Substitutions in a minibinder against a DUF5611 domain-containing protein

The target is a DUF5611 domain-containing protein from candidate division MSBL1.

Target sequence: MSDRKISIFQKKKEDYDIHTVNGAYGGISPRGDFVINFFHEHRDIPEKEEIQIDEKGERESPEEEESYVRDFKVGISLSPEQALNIANWMIEHIEDYKEREEVEE

Starting binder sequence: QNGFFDASAPAGMDPLEALYAIALAFRFDARLALEGLSKYPVYVRFDEDNNAYLVLYDKEKKEVKVYDANNELVEVKKVDEDDQ

All structures and changes in binding described here were computed from predicted interfaces, and none was measured.

Trial 1 made E17D in the binder's first helix. The starting design, which served as the first parent, could not be placed reliably on the target, so E17 had no known partners. Computed binding stayed about level. Shortening the acidic side chain left the placement uncertain, and the parent was retained.

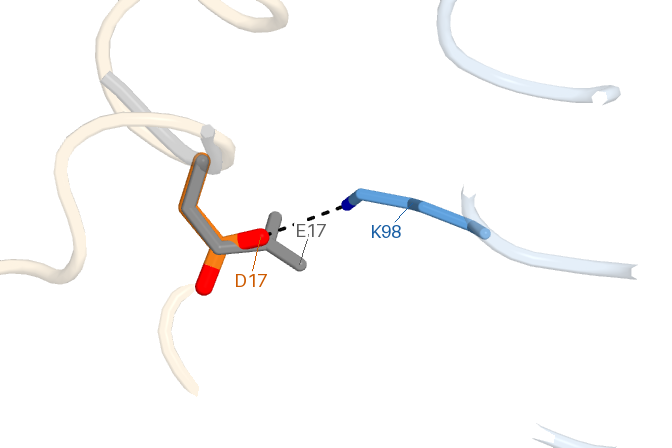
E17D near target K98, with the old side chain in gray, the new one in orange and target residues in blue. These views use one predicted model apiece and draw its polar contacts as dashes; the description keeps to bonds found in a majority of the models.

Trial 2 tested S8A in the binder's first strand, again with no dependable contacts to start from. The variant scored alongside the parent and was set aside. Removing the hydroxyl did not settle the binder's position.

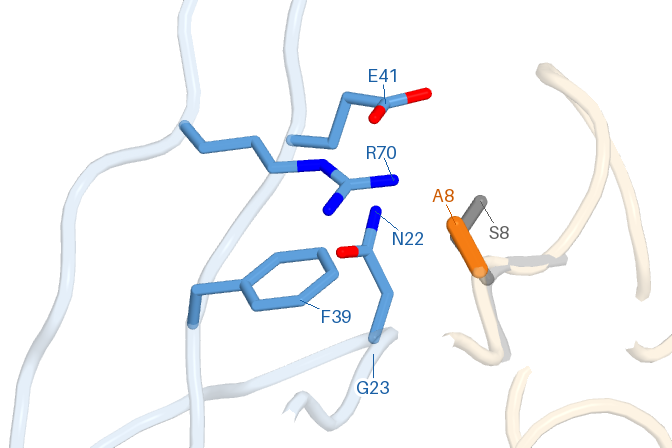
S8A with target N22, G23, F39, E41 and R70.

Trial 3 introduced A33V in the first helix, where the alanine's partners were unknown. This was computed to be unfavorable and was dropped. A branched side chain may fit poorly here, but no trustworthy structure emerged to show why.

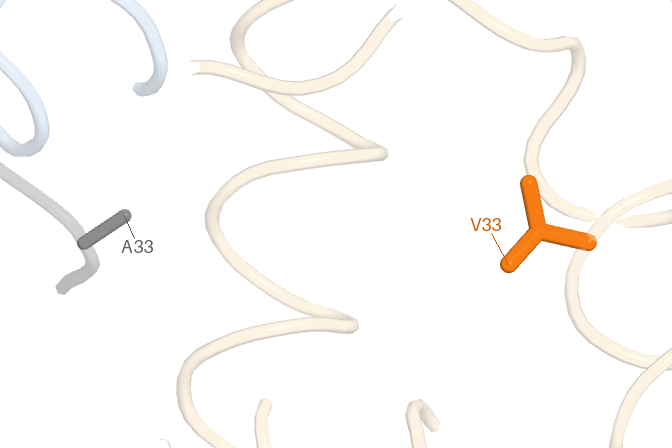
A33V, with the old binder laid onto the new pose and no target residue close enough to draw.

Trial 4 combined L16Y/F26P/L34I, three helix positions without established contacts. It scored below the parent and was discarded. The binding geometry remained unresolved. Proline tends to disrupt helices, which makes F26P a suspect, although the three effects could not be separated.

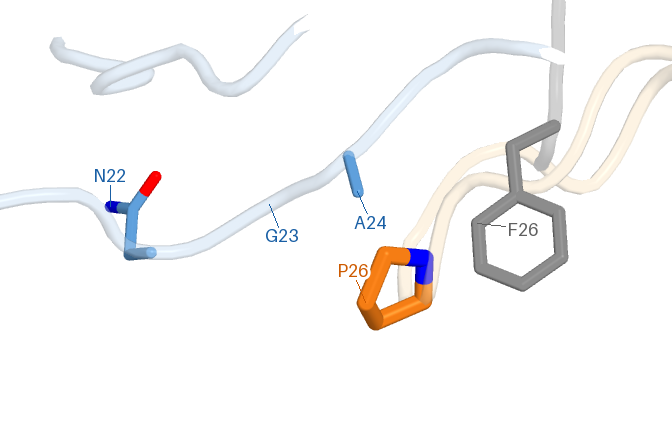
F26P with target N22, G23 and A24, the old binder laid onto the new pose.

Trial 5 made E17D/L19S/L34M in the same helix of the still unplaced parent. Computed binding hardly moved, and the parent stayed. With neither design reliably docked, this said little about whether the two leucines could matter in a formed interface.

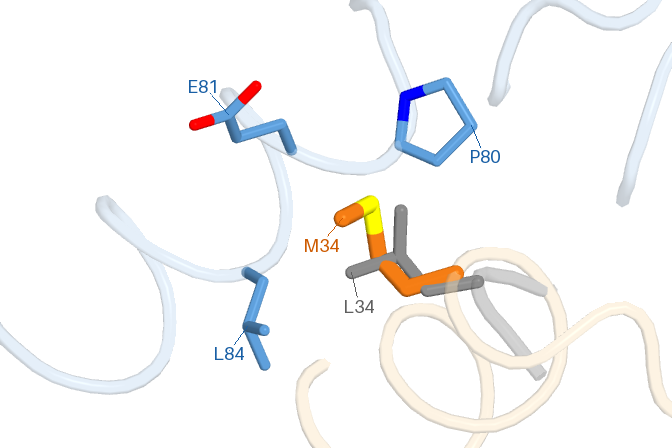
L34M with target P80, E81 and L84.

Trial 6 changed a single helix residue, F26M, whose ring had no assignable partners. Computed binding went up sharply, and this variant became the parent. The binder now had a well-defined position, with M26 against target I36, in a strand, and A87, in a helix. Methionine is hydrophobic but slender and flexible, so it probably fitted between these elements better than a rigid ring.

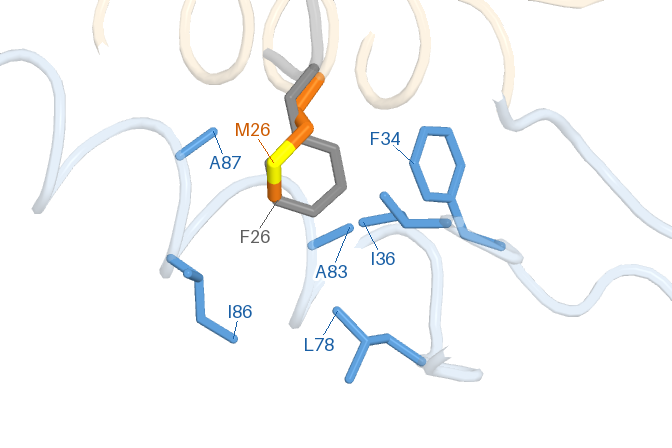
F26M with target F34, I36, L78, A83, I86 and A87.

Trial 7 placed A33D where the binder's alanine rested against target I28 and P80. The substitution was expected to reduce affinity and was not kept. D33 still touched I28 but lost P80, and the hydrogen bond from binder S8 to target E41 disappeared. A carboxylate is costly to bury against nonpolar groups. Since valine had also fared poorly, albeit without a reliable structure, small size may matter here too.

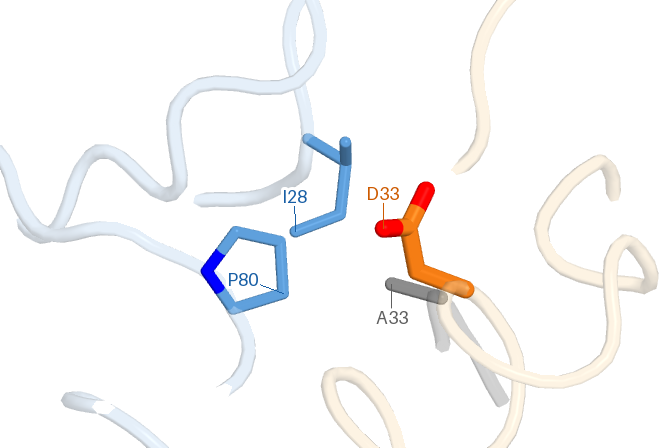
A33D with target I28 and P80.

Trial 8 made A7V in the binder strand, where A7 shared a backbone hydrogen bond with target A24. The variant scored above the parent and replaced it. V7 kept that bond and gained no contact. Valine favors strand conformations, so it may have steadied the segment that paired with the target.

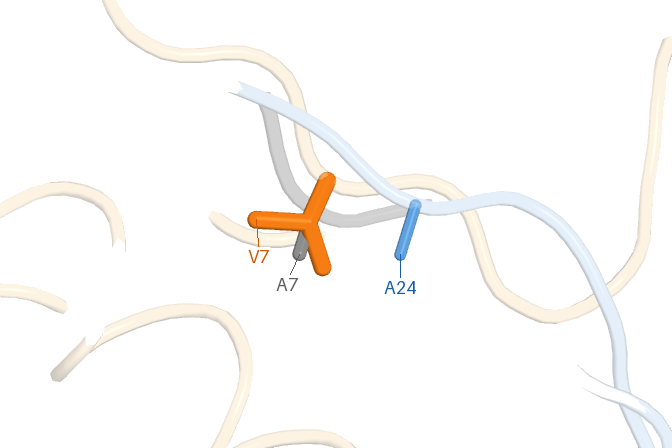
A7V with target A24.

Trial 9 tested R31N at a helix position where the binder's arginine lay against target L84. The change was computed to be roughly neutral and was not adopted. The shorter asparagine only grazed L84, and a backbone hydrogen bond between binder A9 and target N22 was lost. Apparently neither interaction was essential.

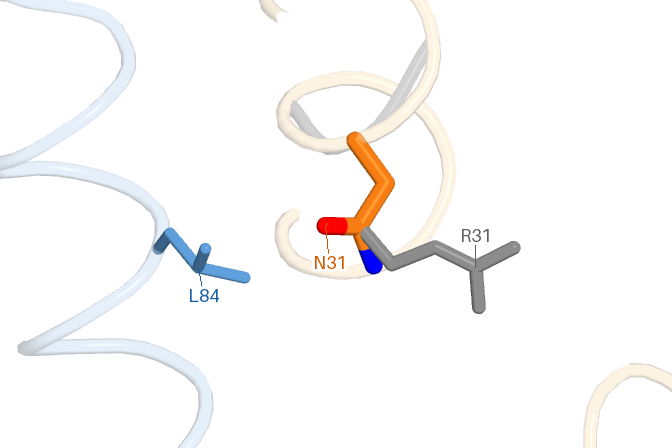
R31N with target L84.

In trial 10, E17A replaced a binder glutamate that now formed a salt bridge with target K98. Predicted affinity was essentially unchanged, and E17 stayed. A17 had no persistent contact with the target. Exposed salt bridges often contribute little because water solvates the separated charges well, which may have applied here.

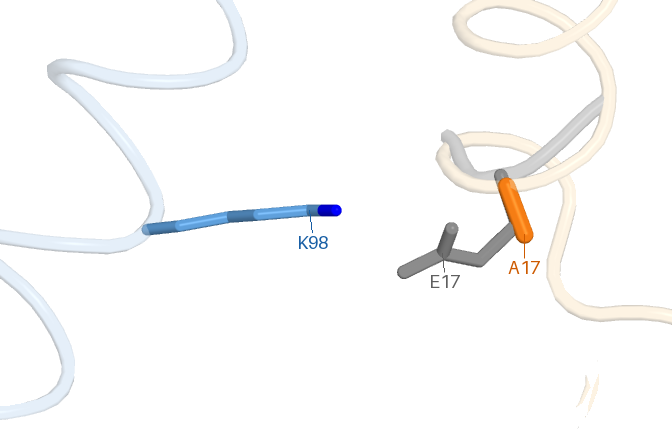
E17A with target K98.

Trial 11 made M26F, returning the original ring to the site where methionine touched target I36 and A87. Computed binding fell steeply, so M26 was retained. Yet F26 touched more of the target, namely F34, I36, L78, A83 and A87, and binder R27 also reached A87. More contacts did not mean a better fit. The ring may have crowded the pocket, an interpretation consistent with trial 6.

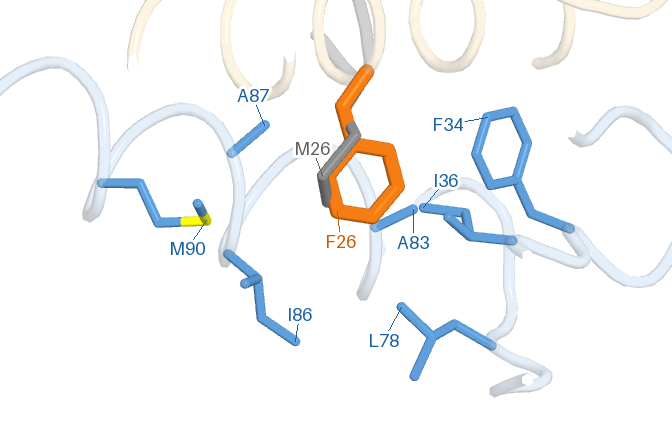
M26F with target F34, I36, L78, A83, I86, A87 and M90.

Trial 12 combined D6E/R31K/N71D. Binder D6, in the strand, lay against target Y25 and formed a salt bridge with R70; binder R31 touched target L84; and N71, in a binder loop, had no lasting partner on the target. The set was computed to be favorable, and all three were carried forward. E6 and K31 preserved the earlier interactions, while D71 still made none. Glutamate's extra reach might have eased the salt bridge, but the contacts did not explain the gain and no substitution was isolated.

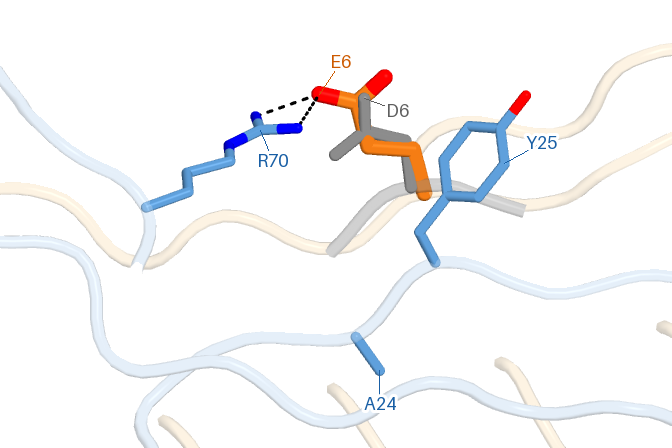
D6E with target A24, Y25 and R70.

Trial 13 introduced A11E in a binder loop, where the alanine just brushed target Y68. It scored about the same as the parent and was left out. E11 formed a salt bridge with target R43 and a hydrogen bond with Y68. The cost of desolvating these groups and ordering a loop may have offset the new bonds.

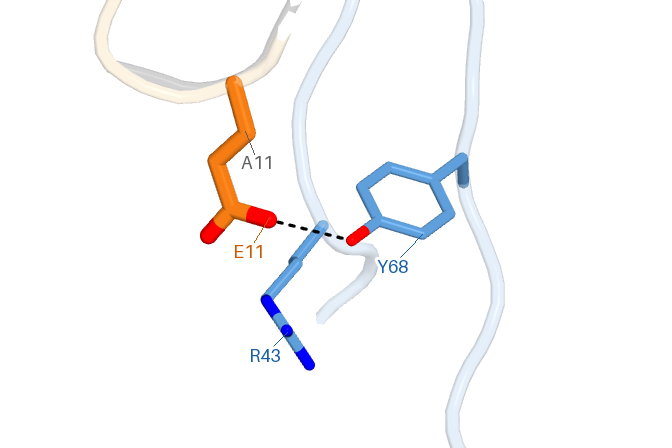
A11E with target R43 and Y68.

Trial 14 made E6P/L16T/L19A. Binder E6 engaged target Y25 and R70, L16 lay on target I94 and Y97, and L19 on target M90 and I94. The variant scored far below the parent and was rejected. P6 kept Y25 but lost the salt bridge, T16 touched only Y97, and A19 scarcely reached its former partners. Contacts from binder F5 to target I36 and from binder A30 to target F34 also vanished. Reduced hydrophobic coverage of the target helix and a proline in the pairing strand could each have contributed.

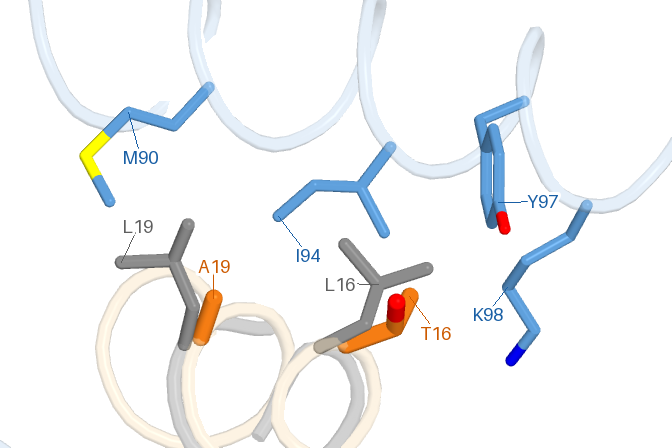
L16T and L19A with target M90, I94, Y97 and K98.

Trial 15 tested G3L/E6D/L24G. Binder G3, in a loop, lightly touched target G27 and I28, E6 engaged target Y25 and R70, and L24, in the helix, rested on target I91. The combination was expected to reduce affinity greatly and was abandoned. The binder could no longer be placed reliably. Earlier parents had docked with D6, so the likelier causes were a glycine that removed hydrophobic packing and weakened the helix, or a bulky leucine at position 3.

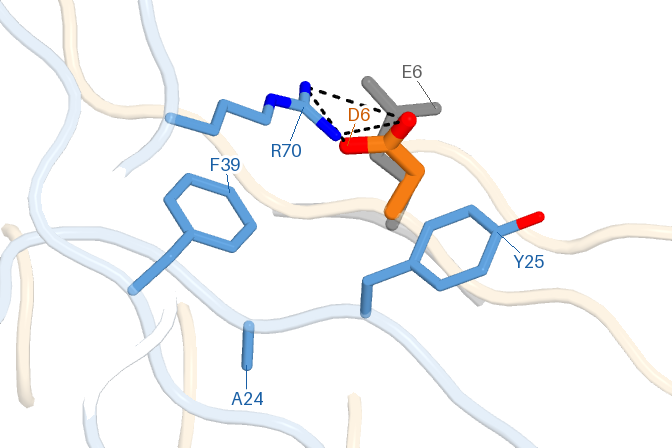
E6D with target A24, Y25, F39 and R70.

Trial 16 reversed a charge with D29K, at a binder helix position that touched target F34. Computed binding rose, and the variant became the parent. K29 still lay against F34, without a salt bridge to the target. Binder F5 gained target A24 and Y25 while losing I36, and the backbone bond from binder A9 to target N22 was lost. Lysine's longer hydrocarbon stem may have suited the aromatic ring better, and lysine also favors helices more than aspartate does.

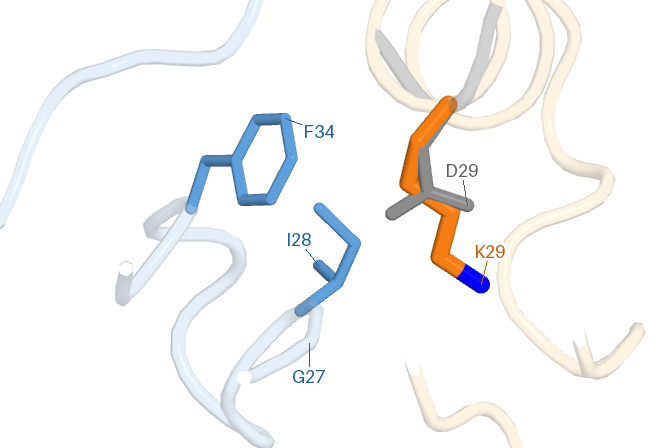
D29K with target G27, I28 and F34.

Trial 17 made L16I, where the binder's leucine covered target I94 and Y97. The result was computed to be about neutral, and L16 remained. I16 touched the same two residues, suggesting that this site accepted either aliphatic shape.

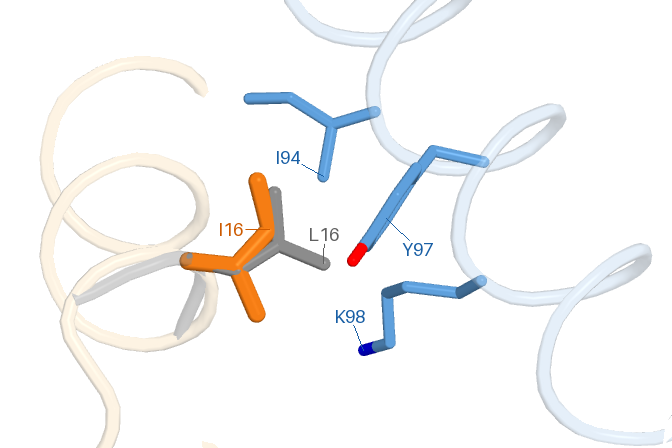
L16I with target I94, Y97 and K98.

The best design was the one from trial 16, carrying D6E/A7V/F26M/D29K/R31K/N71D. It scored far above the starting design and had a confidently predicted interface.

Final binder sequence: QNGFFEVSAPAGMDPLEALYAIALAMRFKAKLALEGLSKYPVYVRFDEDNNAYLVLYDKEKKEVKVYDANDELVEVKKVDEDDQ

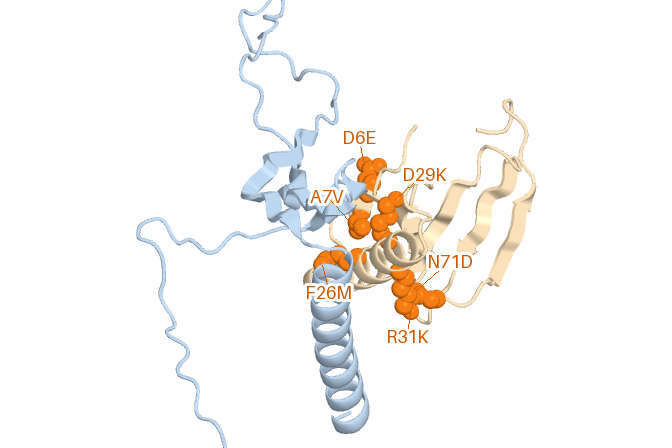
The final complex, with the target in pale blue, the binder in pale orange and side chains that differ from the start as orange spheres.

For this target, the predictions favor a binder that pairs a short strand with the target's edge and lays a largely hydrophobic helix alongside. In the strand, binder F5 and V7 made backbone hydrogen bonds to target G26 and A24, with valine preferred over alanine at 7. An acid at binder position 6 met target R70, and binder S8 bonded to target E41.

In the binder helix, the clearest preference was for flexible methionine at 26, against target I36 and A87. The models also favor small, nonpolar alanine at 33 beside target I28 and P80, and lysine over aspartate at 29 beside target F34. Binder L16, L19, Y20, A23 and L24 covered the target's M90, I91, I94 and Y97 patch, and this hydrophobic bulk appears worth keeping, although it was only reduced in combinations.

The predictions argue against phenylalanine at binder position 26, aspartate or valine at 33 and, less certainly, proline or glycine within the pairing strand or helix. Salt bridges from binder positions 11 and 17 made little difference to computed binding, so the fit of the hydrophobic face deserves attention first.